# Mutating a minibinder against a Panacea domain protein

The target was a Panacea domain-containing protein from Hyphomicrobiales, possibly a single domain of it, and the binder was a 65-residue miniprotein. All structures and binding effects here are computed predictions, not measurements, and may be mistaken.

Target sequence: MTIRLDTAARFLCEQSGWSISNLQLQKLLYLAQVEHAARCNGAELVGDKFQAWDYGPVIPKLYGRLKMFGAGRVEDVFRDALTLKQESDSHESLATVWSDFGDVAPGELIEVTHWDRGGWAQRYEPGIRSIPIRQTDIIEEARNRSEYADEWRSVIAA

Starting design: MKIGPATEENFEEFASALQQFGNYSEEFLREAFERLKEKFGDELSEKTAGEFFDLVEAEYKKATQ

The two are predicted to dock like this:
């Protein structure tokens, strides 16, 4: 069972004190999708699809809504957001990602989502923006984080 | 295949990608690239795409203070 995109996005913005940009939000949402797949047997956090863009995974619908903020901090445009229940798996996935990556610089979030064993790397082609990252790619990324843990640790430590 | 750091050859491609997430003028991006080349010299070509992105963002914040 997925949550609304606006619910997930608003949660992360609230955790940041509304300090994160469109780019940071997109990367954190992707990392939350992988985290949720890992903890919930491949389940989707949000039903919206990610695409492999030059600077990492993006949900195009959300990008279009946030483009108006440029490189600046995102403001509350998440009118469809619901209250995220603290006991839920979705809350745990988002909270874990915020704890692990909330203070990570935007360029580092780009590098983390670019991991060669991740879903973005499986699909990215220079000059083509519209290539979807499938949930099966995200499930494989979650598995690779466990199977290649030392490599993953190096990626997130850099 | 990752997008690499900006070079003289690929500057337009790199600038286009940065403009997806910011209202950076092409003039600003050219000036930032020239300043970063001055600062880092040959080491600039060794930066990752994410490292270069953060360097450009730092230049942008200085320019808009």
């Amino acid at each position: 069972m997925t949550i609304r995109l606006d619910t997930a996005a608003r949660f992360l913005c609230e955790q940041s004190g509304w300090s994160i940009s469109n780019l940071q939000l997109q990367k954190l949402l992707y990392l939350a999708q992988v985290e949720h797949a890992a903890r919930c047997n491949g389940a989707e956090l949000v039903g919206d699809k990610f695409q492999a863009w030059d600077y990492g995974p993006v949900i195009p619908k959300l990008y279009g809504r946030l483009k108006m903020f440029g490189a600046g901090r995102v403001e509350d445009v998440f009118r469809d957001a619901l209250t995220l229940k603290q006991e839920s798996d979705s809350h745990e996935s988002l909270a874990t990602v915020w704890s692990d990556f909330g203070d990570v610089a935007p360029g580092e979030l780009i590098e983390v989502t670019h991991w060669d064993r991740g879903g973005w790397a499986q699909r990215y082609e220079p000059g083509i923006r519209s290539i979807p990252i499938r949930q099966t790619d995200i499930i494989e990324e979650a598995r690779n984080r466990s199977e290649y843990a030392d490599e993953w640790r190096s990626v997130i430590a850099a | 295949m990752k997008i690499g750091p900006a070079t003289e050859e690929n500057f337009e491609e790199f600038a286009s990608a940065l403009q997806q997430f910011g209202n950076y003028s092409e003039e600003f991006l050219r000036e930032a690239f020239e300043r970063l080349k001055e600062k880092f010299g040959d080491e600039l070509s060794e930066k990752t795409a994410g490292e270069f992105f953060d360097l450009v963002e730092a230049e942008y914040k200085k320019a808009t203070q």

The starting design met the target through its N-terminal loop and helices 1 and 4. The loop reached target Asp116 and Trp120, helix 1 lay along target Trp53, Asp54 and Tyr55, and helix 4 faced target Pro106 to Glu111. Each design below was built on, and compared with, the incumbent, the best design up to that point. Mutations always refer to the binder.

## Design 1: Ala17→Ser, Phe21→Trp, Phe53→Arg, Asp54→Phe

In helix 1, Ala17 touched target Asp54 and Tyr55, and Phe21 sat among target Asn22, Leu23, Trp53, Val58 and Tyr63. In helix 4, Phe53 rested on target Leu23, Tyr55, Pro106 and Ile110, and Asp54 hydrogen-bonded to the target's Gly107 backbone.

The set was predicted to diminish binding greatly and was dropped. No reliable complex emerged. Arginine seemed ill suited to a nonpolar patch, but no single mutation could be blamed.

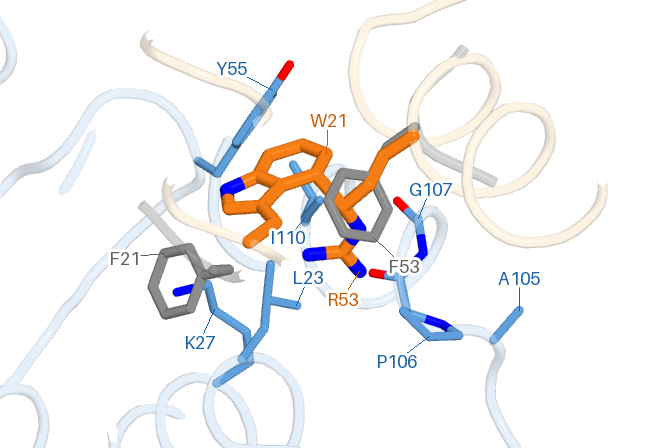
Phe21→Trp and Phe53→Arg, overlaid on the earlier pose near target Leu23, Tyr55 and Ile110, with old side chains gray, new ones orange and target residues blue. Throughout, dashed lines are the polar contacts of just the one model drawn; the description keeps to bonds found in a majority of the models.

## Design 2: Asp54→Phe

This mutation alone replaced the binder side chain that bonded to the backbone of target Gly107.

Predicted binding was sharply reduced, and the starting design stayed. The model found no dependable placement, plausibly because phenylalanine cannot supply that hydrogen bond.

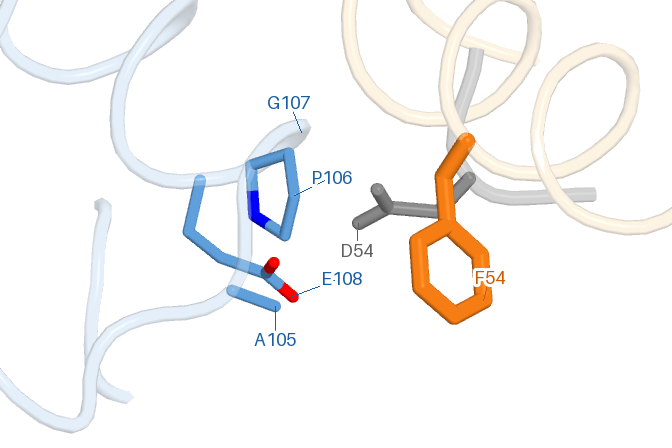
Asp54→Phe beside target Pro106, Gly107 and Glu108.

## Design 3: Ile3→Asn

Ile3, in the N-terminal loop, lay against target Asp54 and Tyr55.

The mutation was predicted to boost binding, making this the incumbent. Asn3 held no lasting contact, but binder Met1 now touched both target residues, while binder Lys2 left target His114. The benefit may have come from the loop resettling.

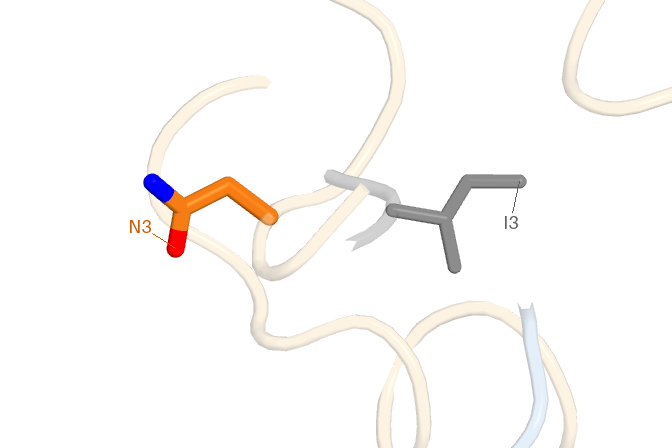
Ile3→Asn, with the old binder overlaid on the new pose and no target residue near enough to draw.

## Design 4: Ala17→Gln

Ala17 presented a methyl group from helix 1 to target Asp54 and Tyr55.

This design was predicted to bind worse and was set aside. Gln17 kept both contacts and hydrogen-bonded to target Asp54, which binder Met1 no longer touched. The added bond did not ensure a gain, and the contacts gave no clear cause for the loss.

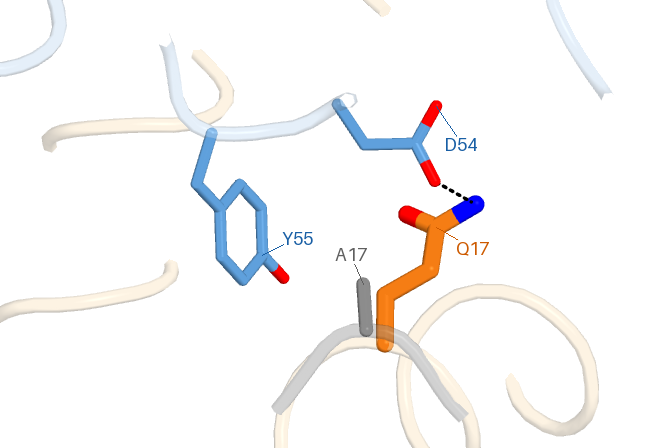
Ala17→Gln next to target Asp54 and Tyr55.

## Design 5: Leu18→Val

Leu18, in helix 1, leaned on target Tyr55.

Valine was predicted to be damaging, so leucine stayed. Val18 still reached the tyrosine, but being shorter and β-branched, it may have covered the ring less well or weakened the helix.

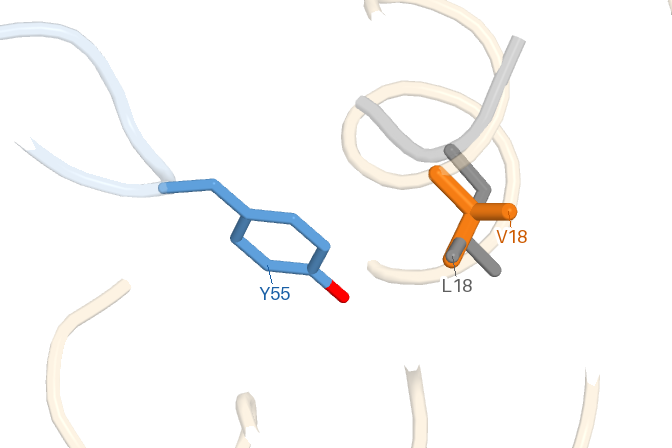
Leu18→Val against target Tyr55.

## Design 6: Lys2→His, Ala17→Arg, Gly50→Ile, Glu57→Met

Lys2 formed a salt bridge with target Asp116 and touched Trp120, while Ala17 met target Asp54 and Tyr55. In helix 4, the Gly50 backbone bonded to target Glu111, and Glu57 grazed target Pro106.

The combination was predicted to bind far worse and was discarded. No trustworthy arrangement was found. Bulk at position 50 may have crowded a close backbone approach, though this was not tested alone.

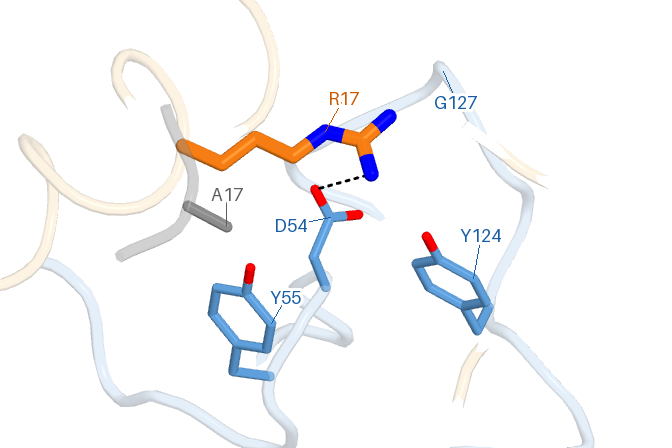
Ala17→Arg near target Asp54, Tyr55 and Tyr124.

## Design 7: Asp54→Asn

An amide replaced the binder carboxylate that bonded to the target's Gly107 backbone.

Predicted binding was reduced, and aspartate was retained. Asn54 preserved the bond and added one to target Glu108. Gly107 lies at the start of a target helix, where exposed backbone NH groups favor negative charge, which could explain why aspartate beat both asparagine and phenylalanine.

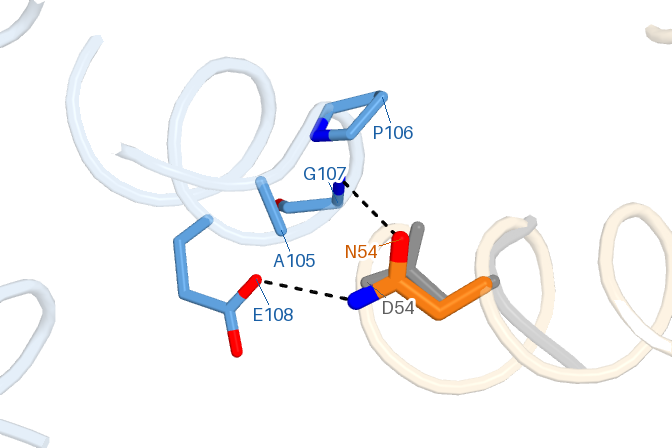
Asp54→Asn facing target Gly107 and Glu108.

## Design 8: Lys2→Glu, Phe21→Val, Phe52→Ala, Glu57→Asp

Lys2 engaged target Asp116 and Trp120. Phe21 contacted target Asn22, Leu23, Trp53 and Tyr63, with a backbone bond to Ala71. Phe52 and Glu57 only brushed target Tyr55 and Pro106, respectively.

Together these were predicted to diminish binding, and none was kept. Glu2, Ala52 and Asp57 made no persistent contacts, and Val21 touched only target Leu23 and Tyr55. New bonds from binder Gln20 to target Asp54 apparently did not offset the combined losses.

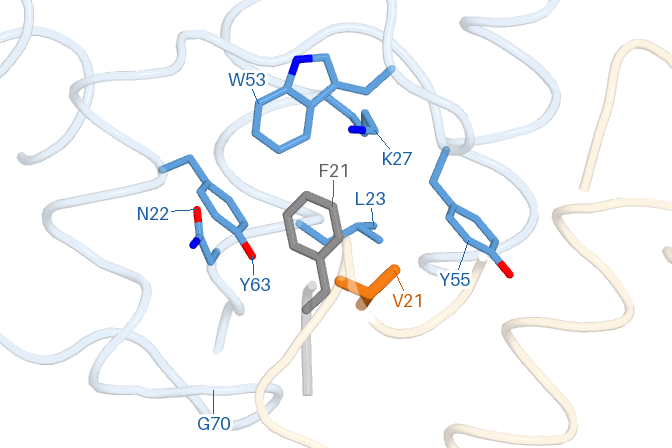
Phe21→Val among target Asn22, Leu23, Trp53, Tyr55 and Tyr63.

## Design 9: Phe53→Met

Phe53 covered the nonpolar patch formed by target Leu23, Tyr55, Pro106 and Ile110.

Methionine was predicted to be severely damaging and was rejected. The binding mode became uncertain, suggesting that the patch needed a flat, rigid ring as well as hydrophobicity.

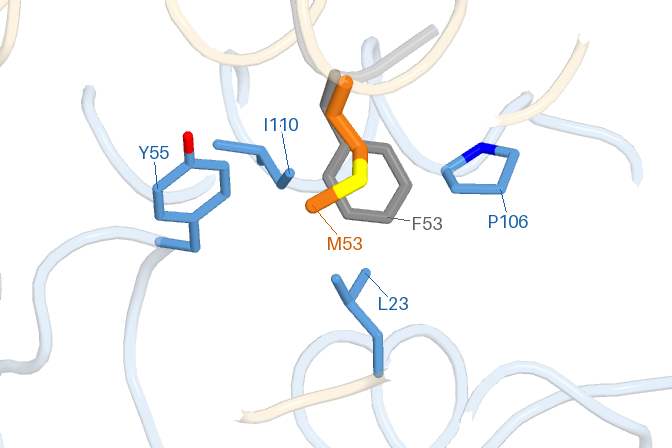
Phe53→Met amid target Leu23, Tyr55, Pro106 and Ile110.

## Design 10: Phe14→Ser, Ala49→Leu, Asp54→Thr, Glu57→Gly

Phe14 and Glu57 skimmed target Tyr55 and Pro106, respectively. Ala49, in helix 4, touched target Tyr55 and bonded through its backbone to Glu111. Binder Asp54 held target Gly107.

Predicted binding was greatly reduced, leaving the incumbent in place. No credible complex was obtained. Losing the aspartate fitted earlier results, although any of the other mutations could have contributed.

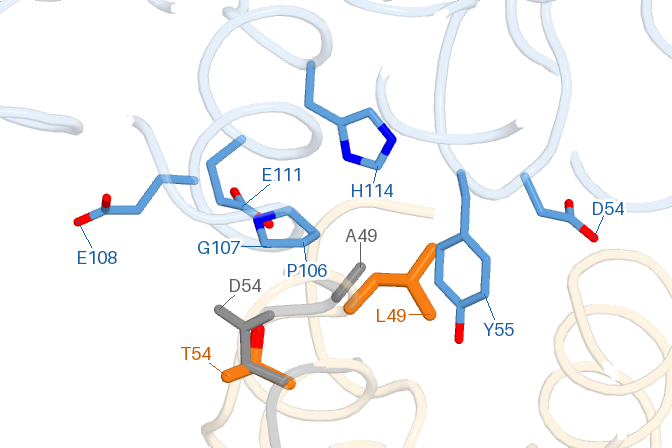
Asp54→Thr and Ala49→Leu, overlaid on the earlier pose near target Tyr55, Gly107 and Glu111.

## Design 11: Phe53→Tyr

This added a hydroxyl to the ring lying on target Leu23, Tyr55, Pro106 and Ile110.

The mutation was predicted to be advantageous and joined Asn3 in the incumbent. Tyr53 retained those partners, and binder Phe21 regained target Val58. Keeping the ring probably preserved the fit, but no new hydrogen bond explained the improvement.

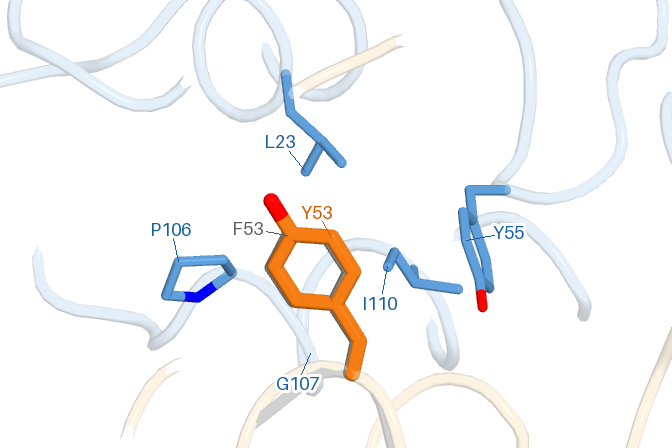
Phe53→Tyr with target Leu23, Tyr55, Pro106 and Ile110.

## Design 12: Glu13→Ile, Ala17→Gln, Glu34→Asp, Lys61→Ala

Ala17 touched target Asp54 and Tyr55. Glu13, Glu34 and Lys61, in helices 1, 2 and 4, had no regular target partners.

This design was predicted to bind better and became the incumbent with all four mutations. Gln17 kept alanine's contacts, and the other three stayed off the target. Binder Asn3 gained a bond to the target's Asp54 backbone, while binder Met1 released target Asp54, Tyr55 and Tyr124. Since Gln17 alone had been unfavorable, its effect may have depended on context, or the other mutations may have outweighed it.

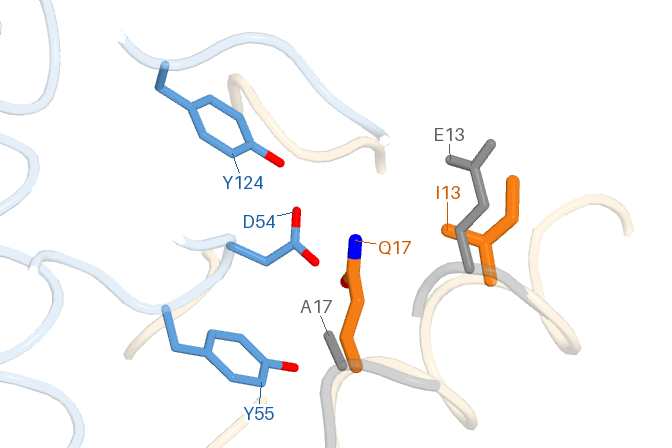
Ala17→Gln and Glu13→Ile near target Asp54, Tyr55 and Tyr124.

## Design 13: Glu51→Leu

Glu51, in helix 4, made only glancing contact with target Glu111.

Leucine was predicted to diminish binding drastically and was not adopted. The complex could not be modelled with confidence, a result that so marginal a contact did not explain.

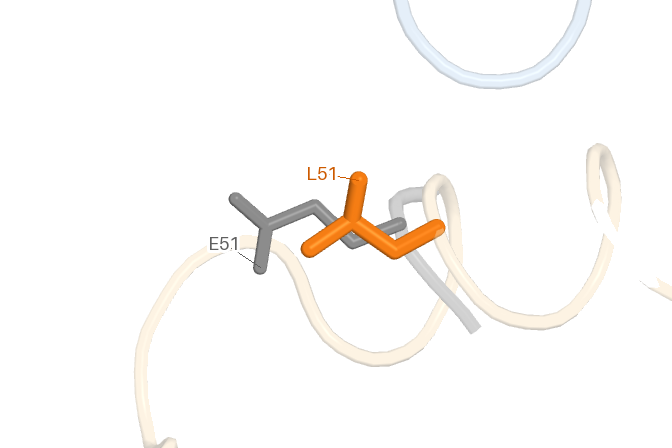
Glu51→Leu, with no target residue close enough to show.

## Design 14: Lys2→Leu, Gln20→Met, Ala49→Pro, Glu57→Pro

Lys2 paired with target Asp116 and lay on Trp120 and Tyr124. The backbones of Gln20 and Ala49 bonded to target Tyr63 and Glu111, respectively. Ala49 also touched target Tyr55, and Glu57 grazed target Pro106.

The variant was predicted to bind much worse and was abandoned. Leu2 shifted to target Asp54, which binder Asn3 released. Met20 kept its backbone bond and reached target Trp53 and Arg129, while Pro57 made no stable contact. Pro49, lacking a backbone NH, lost the Glu111 bond. Both prolines may also have distorted helix 4.

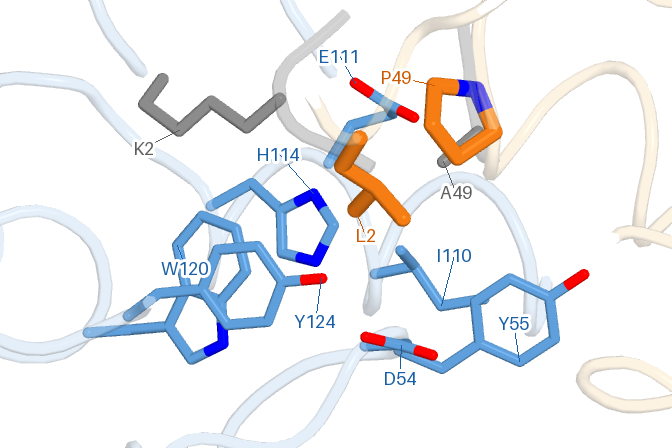
Lys2→Leu and Ala49→Pro near target Asp54, Tyr55, Glu111 and Trp120.

## Design 15: Lys2→Tyr

Lys2 offered its charge to target Asp116 and its aliphatic stem to Trp120 and Tyr124.

Predicted binding was essentially unchanged, so the incumbent kept lysine. Tyr2 hydrogen-bonded to target Asp116 and met the same rings, although binder Ala49 lost target Tyr55. A donor on a nonpolar body seemed able to replace the salt bridge.

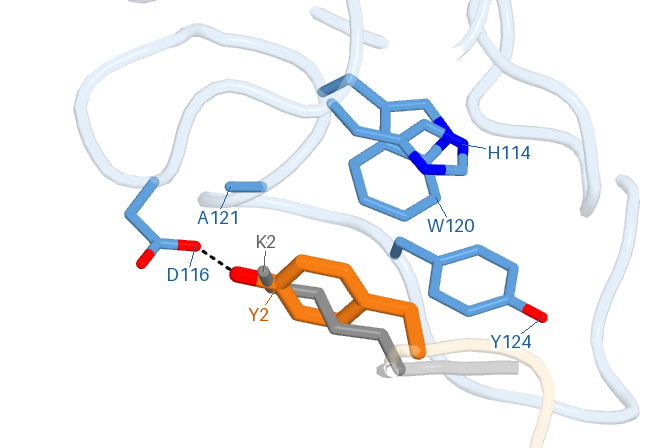
Lys2→Tyr beside target Asp116, Trp120 and Tyr124.

## Design 16: Phe14→Met, Gln20→Asn, Asn23→Arg, Ala49→Lys

Phe14 brushed target Tyr55, and the loop residue Asn23 skirted target Gly70 and Ala71. Gln20 bonded through its backbone to target Tyr63, and Ala49 met target Tyr55 and Glu111.

These mutations were predicted to be highly damaging and were not carried forward. Met14 and Asn20 kept the old contacts, whereas Arg23 held none. Lys49 still touched target Tyr55 but lost the Glu111 bond, and it replaced binder Asn3 at the target's Asp54 backbone. Binder Lys2 and Phe21 lost target Trp120 and Asn22, respectively. Crowding by lysine was one possible cause.

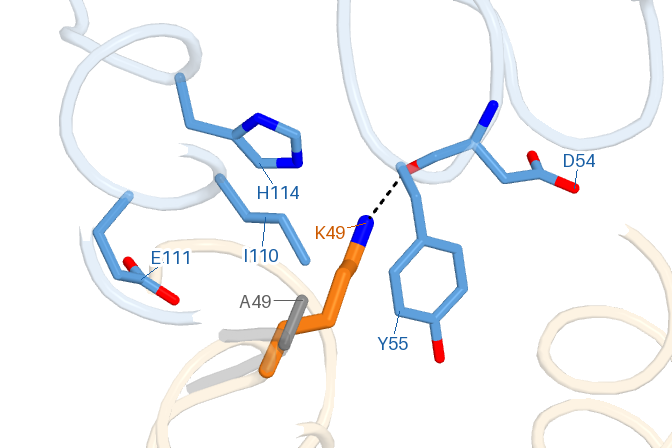
Ala49→Lys near target Asp54, Tyr55 and Glu111.

## The final design

Design 12 was the best overall and was predicted to bind far better than the start, with a confidently modelled interface. It carried Ile3→Asn, Glu13→Ile, Ala17→Gln, Glu34→Asp, Phe53→Tyr and Lys61→Ala.

Final sequence: MKNGPATEENFEIFASQLQQFGNYSEEFLREAFDRLKEKFGDELSEKTAGEFYDLVEAEYAKATQ

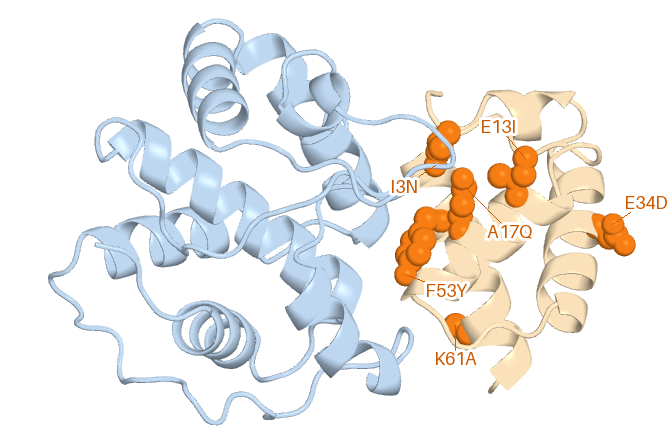
The whole final complex, with the target pale blue, the binder pale orange and side chains differing from the start as orange spheres.

## What this target wants

The predictions favored nonpolar cover around target Tyr55 and Leu23. That meant an aromatic ring at binder position 53, preferably tyrosine, and leucine over valine at 18. Binder Phe21 extended this cover toward target Tyr63, though it was never varied alone.

Around that core, they favored binder Asp54 against the target's Gly107 backbone, asparagine over isoleucine at position 3, and lysine or tyrosine at position 2 to span target Asp116 and Trp120. Small residues at binder 49 and 50 kept backbone bonds to target Glu111, although the evidence against larger ones came only from combined mutations.

The predictions argued against losing the ring at binder 53, neutralizing binder Asp54, replacing binder Glu51 with leucine and, less certainly, putting proline in helix 4. An extra hydrogen bond did not by itself mean better predicted binding.